# Tuning a nanobody against a Flaviflexus peroxiredoxin

The starting design is a 115-residue nanobody (VHH), modelled against a mostly helical patch on an OsmC family peroxiredoxin from Flaviflexus. All structures and binding outcomes here are computed, not measured.

Target sequence: MKAVRTGVREWIATNDRGAVVKIGDAEAPEVFSPGELLQLAAATCAGLSIDHRLTYALGEDIHVTLEVEPERVAGENRYSAIDTVFSLDLSSLSGEELERLLEKVHEAIERSCTVKRTLDATAESRHRLVDRPLGQRSAE

Starting nanobody: EVQLVESGGGLVQTGDSLRLSCAASGSTSGFSMMAWFRQAPGKQRELVARVFSDGDIYYADFAKVRFTISRDTAKQTVYLQMSSLRPEDTAVYYCAVIEGLKLYWGQGTQVTVSS

Folding the sequences together gives this model.
């Protein structure tokens, strides 16, 4: 996965499968901020981890939305929590089925959500600069 | 820790009304759902009614006409007004709430409807 600087405080990220993400300031139009991407990573990783449990209990044509909100630490530039809320229709389930589904969803997130497991542990972010001089041909 | 206190059950006659109450406490993030379920002997707990945090309400078919769920957000209390009670409404009625990914149950209150 790579990102290329496209302007002042602007990046375009791509992967080897054709996905594209525009990244910039939180107030900038038509981009995600890095903080928003972190929030979406936490939320959608949980969503992907539970998908089989939801479809097994409720069918494949279910409508599910999520909302994600950060909790910020006052006076610090960081989040203390990332809260994800899934909204869906559970009215077809008995009390026992609902309880079992919630247990299985919880287990799936705890065991299988890489982003949650990474955030709940102390992962280190590391940086280095590598000198790659642009020759006349590399500037193409 | 989430705690639920139910009240209002009892023995009544066919055609009578009852009001069930459930006071919830101990939430740290709020309840996304508050609900009433009922369980007759030998059966699973079946949904009677739900109220969601956004105010949306759902009733089971048997409850739509005769039962009304309501919520007092300030007291974190949910109510079930039951009218025109029938012998088939005889069950243990459970309050239930969801916080996060966990379902919490009250101890249940017995409702018995005699002919």
């Amino acid at each position: 996965m790579k990102a290329v600087r496209t302007g002042v405080r602007e990046w375009i990220a791509t992967n080897d499968r054709g996905a594209v993400v525009k990244i910039g300031d939180a107030e900038a139009p038509e981009v995600f901020s890095p903080g928003e991407l972190l929030q979406l990573a936490a939320a959608t990783c949980a969503g992907l981890s539970i998908d089989h449990r939801l479809t097994y209990a409720l069918g494949e044509d279910i409508h599910v939305t999520l909302e994600v909100e950060p909790e910020r630490v006052a006076g610090e530039n960081r989040y203390s929590a990332i809260d994800t809320v899934f909204s869906l229709d559970l009215s077809s389930l008995s009390g026992e089925e609902l309880e079992r589904l919630l247990e299985k969803v919880h287990e799936a997130i705890e065991r299988s959500c890489t982003v949650k497991r990474t955030l709940d542990a102390t992962a280190e972010s590391r940086h280095r600069l590598v000198d790659r001089p642009l020759g006349q041909r590399s500037a193409e | 820790e989430v705690q639920l206190v139910e009240s209002g059950g009892g023995l009544v006659q066919t055609g009578d009304s009852l009001r069930l109450s459930c006071a919830a406490s101990g939430s740290t993030s709020g309840f996304s759902m508050m609900a009433w379920f009922r369980q007759a002997p030998g059966k699973q707990r079946e949904l009677v009614a739900r109220v969601f945090s956004d105010g949306d309400i759902y009733y089971a078919d048997f409850a739509k006409v005769r039962f009304t769920i309501s919520r007092d957000t300030a007291k974190q209390t949910v109510y079930l007004q039951m009218s025109s009670l029938r012998p088939e409404d005889t069950a243990v009625y459970y309050c239930a709430v969801i916080e996060g990914l966990k379902l919490y149950w009250g101890q249940g209150t017995q409702v018995t409807v005699s002919s």

Numbering is sequential along each chain, rather than following an antibody scheme.

The binder's CDR3 lies along a target helix: I98 meets target L102, L101 meets V105 and H106, and L103 meets L98 and E99. Framework residues F37, Q44, R45 and W105 gather around target S94, G95, E96 and E99, while binder L47, R50 and Y58 rest on target S91.

Each trial modifies the baseline, meaning the best design so far.

## Trial 1: L103→Y

Binder L103 in CDR3 rests on target L98 and E99. What does tyrosine do here?

Prediction: The variant underperforms the baseline in silico by a wide margin, with no reliable pose. The ring may be too bulky for this spot.

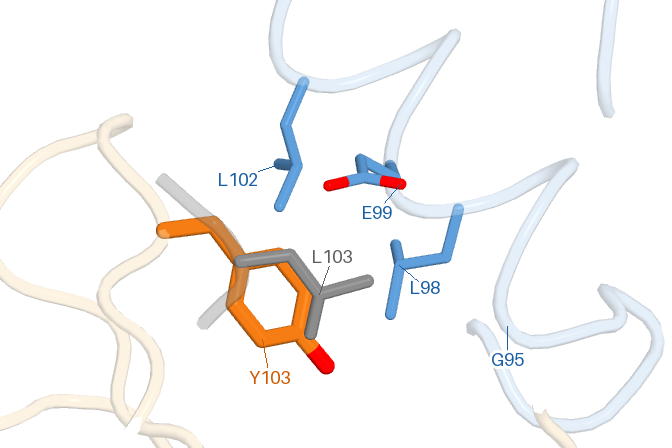
L103→Y beside target L98, E99 and L102, with the old side chain gray, the new one orange and target residues blue. Each close-up shows one of several predicted models, with close polar atoms joined by dashes; a bond that most other predictions lack is treated as absent in the text.

## Trial 2: R50→F/Y58→G/L101→M/L103→D

In CDR2, R50 and Y58 touch target S91; in CDR3, L101 touches target V105 and H106, and L103 target L98 and E99. How do these substitutions fare together?

Prediction: They underperform heavily in silico, leaving the placement uncertain. Aspartate might repel target E99, but no single substitution can be blamed.

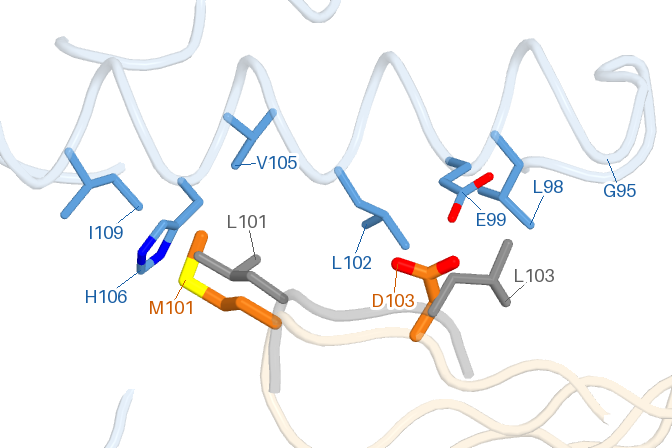
L101→M and L103→D, overlaid on the baseline pose, near target L98, E99, V105 and H106.

## Trial 3: L101→V

Binder L101 lies against target V105 and H106. What happens with the shorter valine?

Prediction: The design falls far behind in silico and finds no dependable pose. Valine is also hydrophobic, so the loss suggests that leucine's reach or shape matters.

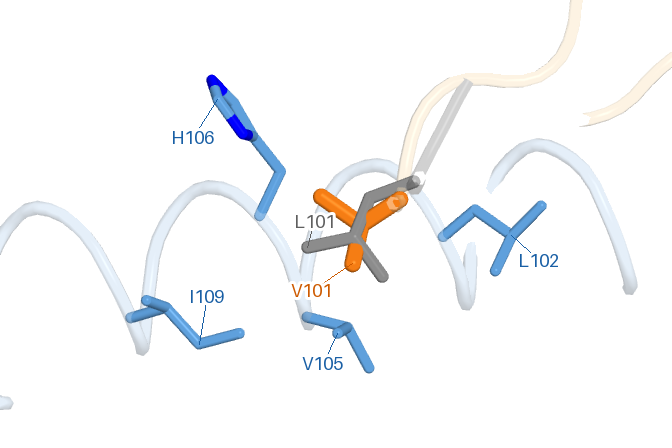
L101→V near target V105 and H106.

## Trial 4: M33→L

Binder M33 in CDR1 has no consistent target contact. Does leucine change anything?

Prediction: It roughly matches the baseline in silico and is not kept. Leucine makes no lasting contact either, which probably explains the indifference.

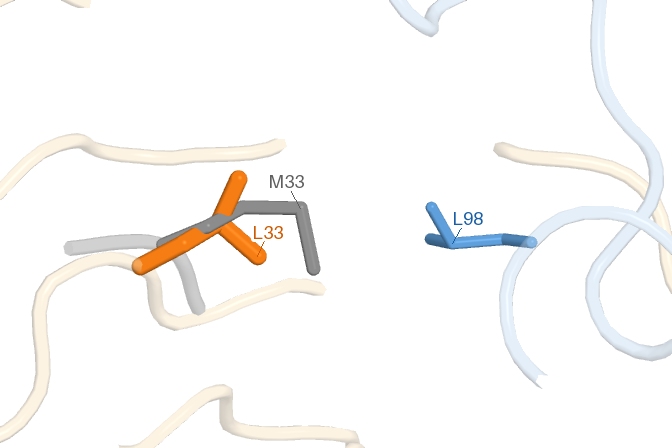
M33→L with target L98.

## Trial 5: L101→R

How does a long, positive arginine compare with binder L101 against target V105 and H106?

Prediction: Arginine greatly underperforms in silico, and the complex cannot be modelled with confidence. A charged tip probably suits this partly nonpolar surface poorly.

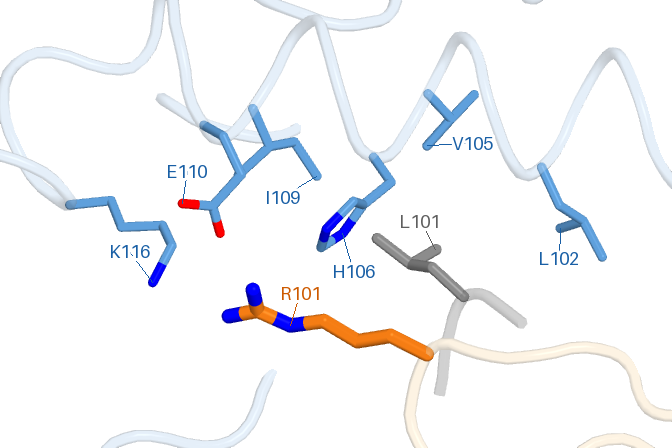
L101→R, overlaid on the baseline pose, with target V105, H106, I109 and E110.

## Trial 6: D54→K/I98→L/E99→D/L103→M

Binder D54 (CDR2) and E99 (CDR3) make no regular contact, while I98 touches target L102 and L103 touches target L98 and E99. What follows from a charge reversal plus three conservative substitutions?

Prediction: The set underperforms sharply in silico, without a trustworthy pose. Reshaping two contact residues may spoil the fit, though the other substitutions could contribute.

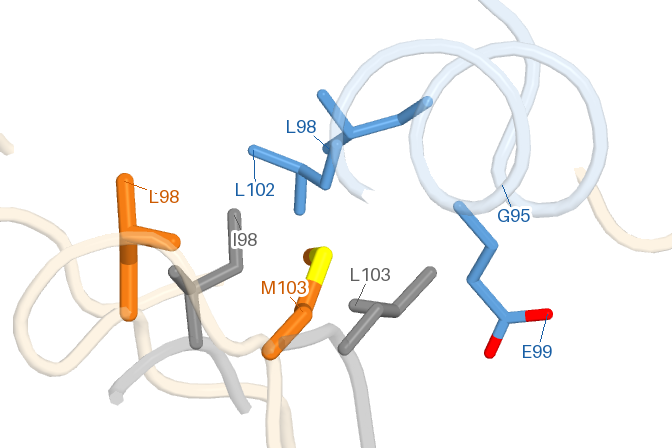
L103→M and I98→L near target L98, E99 and L102.

## Trial 7: M33→Y

Binder M33 stays clear of the target. What does an aromatic side chain do in its place?

Prediction: Tyrosine outperforms the baseline in silico and is carried forward. It just grazes target L98, so the ring may extend the hydrophobic contact, although so light a touch is thin evidence.

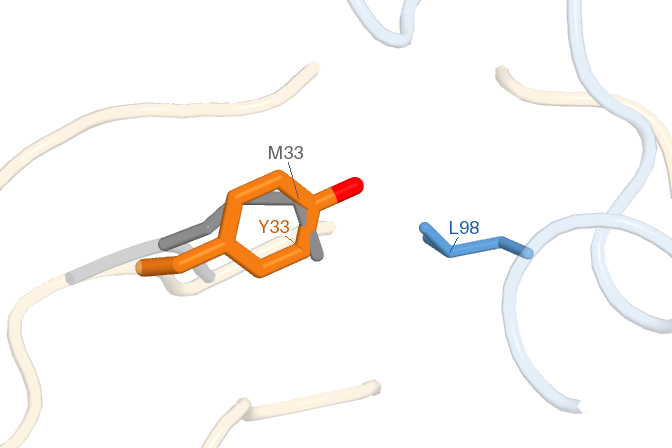
M33→Y beside target L98.

## Trial 8: F52→N

Binder F52 in CDR2 has no persistent target contact. How does a small, polar asparagine fare?

Prediction: This design outperforms in silico and becomes the baseline. N52 does not engage the target either, so its contacts leave the gain unexplained.

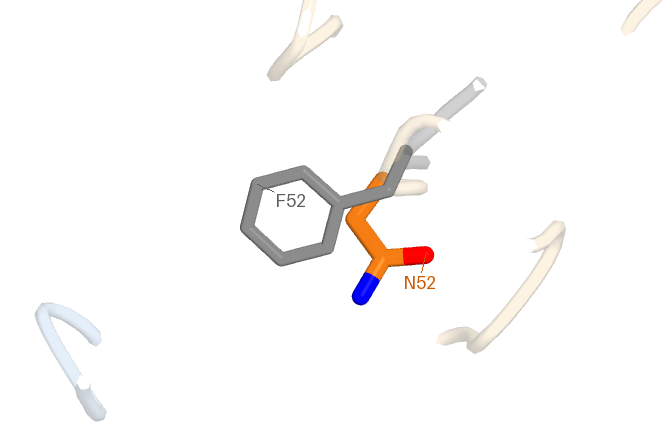
F52→N, with no target residue close enough to draw.

## Trial 9: Y33→K

In the current baseline, binder Y33 sits against target L98. What happens when lysine replaces it?

Prediction: Lysine underperforms severely in silico. It loses target L98 and only brushes target L90. Since methionine and leucine were tolerated without that contact, a charge near these leucines is the likelier problem.

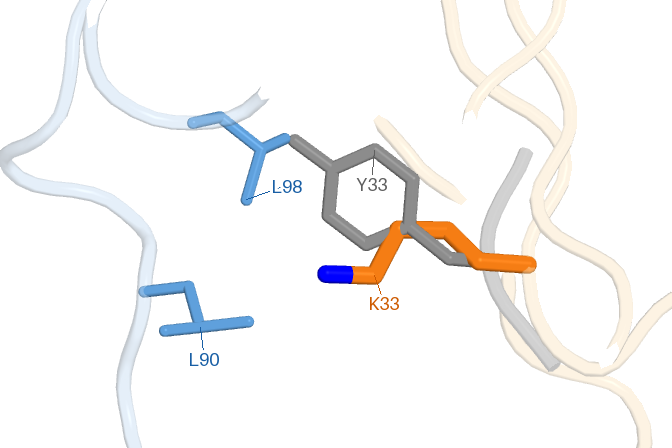
Y33→K with target L90 and L98.

## Trial 10: Y33→R/Y58→R/L101→I/L103→G

Binder Y33 contacts target L98, Y58 meets target S91, and L101 and L103 cover target V105, H106, L98 and E99. What is the combined effect?

Prediction: The variant trails far behind in silico, with no credible pose. Glycine removes a packing side chain and the arginines add charge, but these effects cannot be separated.

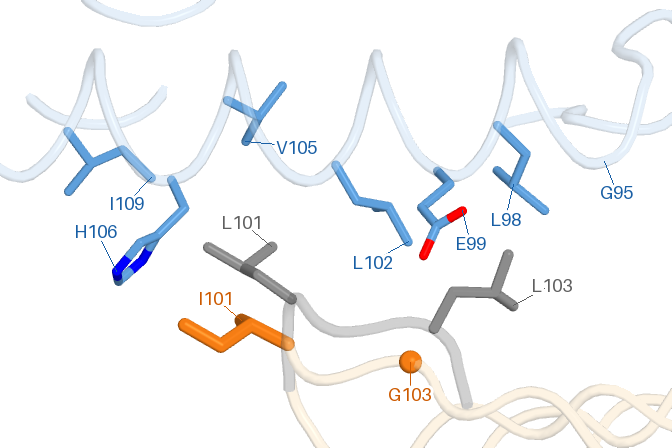
L103→G and L101→I, overlaid on the baseline pose, near target L98, E99, V105 and H106.

## Trial 11: L103→E

How does glutamate fare where binder L103 meets target L98 and E99?

Prediction: It underperforms by a large margin in silico, and its pose is unresolved. An acid between a leucine and another acid plausibly loses hydrophobic packing and adds repulsion.

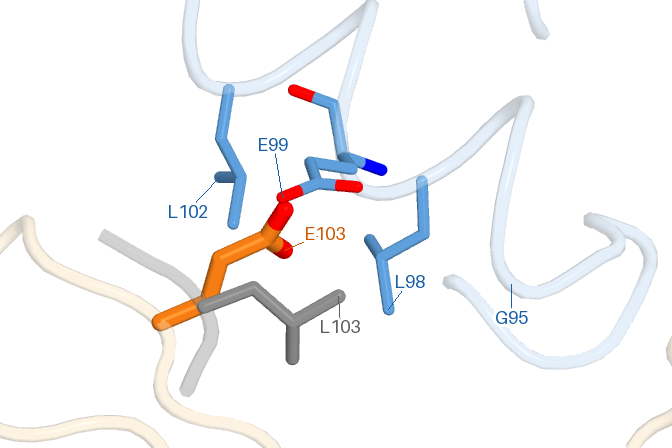
L103→E, overlaid on the baseline pose, beside target L98, E99 and L102.

## Trial 12: I98→R

Binder I98 in CDR3 leans on target L102. What does arginine do there?

Prediction: The result is a steep drop in silico, with no convincing placement. The target leucine offers a charge no partner, and arginine may also be too long.

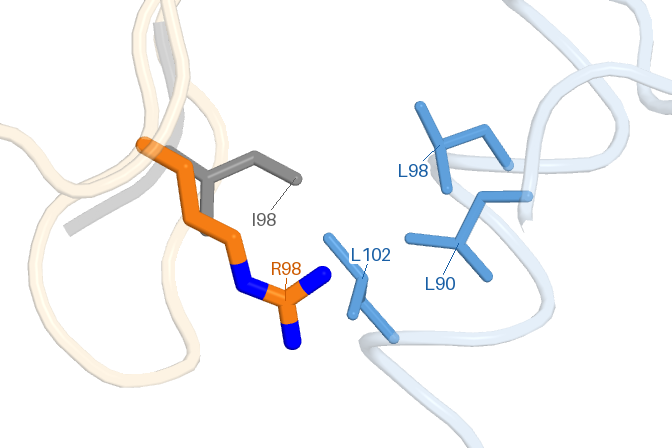
I98→R, overlaid on the baseline pose, with target L90, L98 and L102.

## Trial 13: S29→Y/Y33→M/G100→L/L103→I

Binder S29 (CDR1) and G100 (CDR3) lack stable contacts; Y33 touches target L98, and L103 touches target L98 and E99. How does this combination compare?

Prediction: It outperforms the baseline in silico, and all four substitutions are kept. I103 retains target L98 and E99 and adds L102, while binder Y29, M33 and L100 make no sustained contact. Isoleucine's branching may fit the helix better, but no trial isolates it. The gain also shows that Y33 is dispensable in this combination.

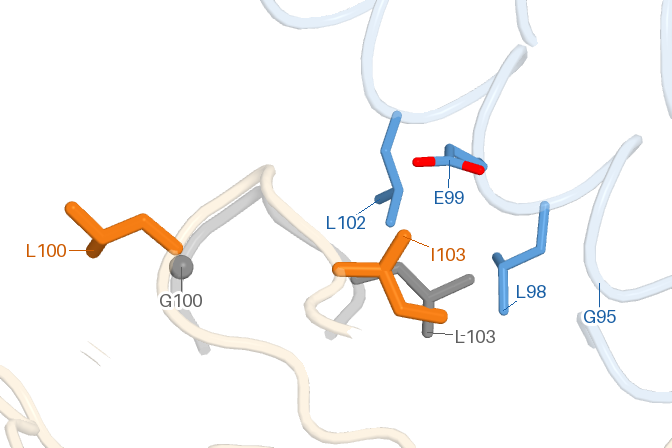
L103→I and G100→L near target L98, E99 and L102.

## Trial 14: L101→Y

What happens when tyrosine takes over from binder L101 at target V105 and H106?

Prediction: Tyrosine underperforms in silico, so leucine stays. Y101 keeps both partners and also reaches target I109. The extra contact does not explain the loss; perhaps the flat ring fits less snugly.

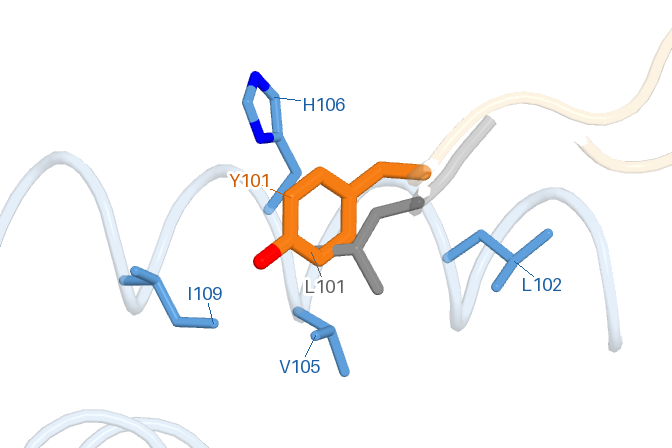
L101→Y beside target V105, H106 and I109.

## Trial 15: I98→Y

Binder I98 touches target L102. How does tyrosine compare?

Prediction: It underperforms drastically in silico and yields no reliable complex. Together with the arginine result, this suggests limited room for large side chains.

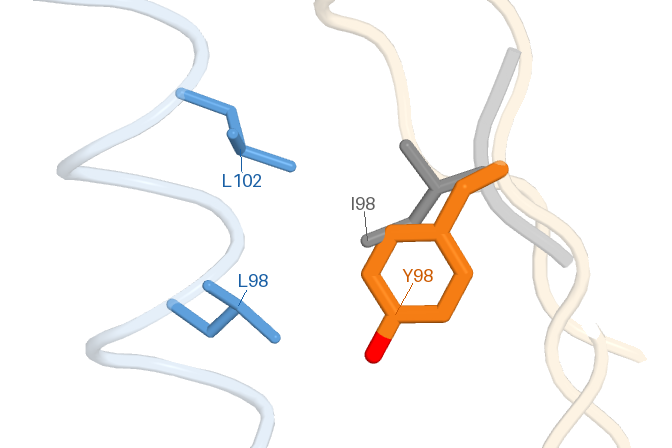
I98→Y near target L98 and L102.

## The resulting design

The best design comes from trial 13 and carries S29→Y/F52→N/G100→L/L103→I, with position 33 back at methionine. It far outperforms the start in silico, although its predicted interface is only moderately confident.

Final sequence: EVQLVESGGGLVQTGDSLRLSCAASGSTYGFSMMAWFRQAPGKQRELVARVNSDGDIYYADFAKVRFTISRDTAKQTVYLQMSSLRPEDTAVYYCAVIELLKIYWGQGTQVTVSS

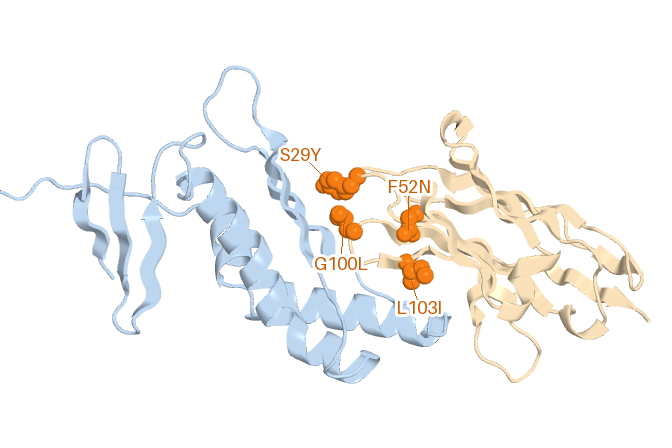
The final complex, with the target pale blue, the binder pale orange and side chains that differ from the start as orange spheres.

## What does this target want from a binder?

The predictions favor medium-sized aliphatic side chains along the target helix: binder I98 on target L102, L101 on V105 and H106, and isoleucine or leucine at 103 on L98 and E99.

The modelled framework contacts persist from start to finish, though no trial tests them. Binder Q44 hydrogen-bonds to target S94, R45 to the G95 backbone and to E96, and W105 to E99, while F37 rests on G95 and L47 on S91. Binder Y58 in CDR2 also stays on target S91.

At the margins, the predictions accept methionine, leucine or tyrosine at binder position 33 and prefer asparagine to phenylalanine at 52. They argue against the charges tried at 33, 98, 101 and 103, against tyrosine at 98, 101 or 103, and against shortening L101 to valine.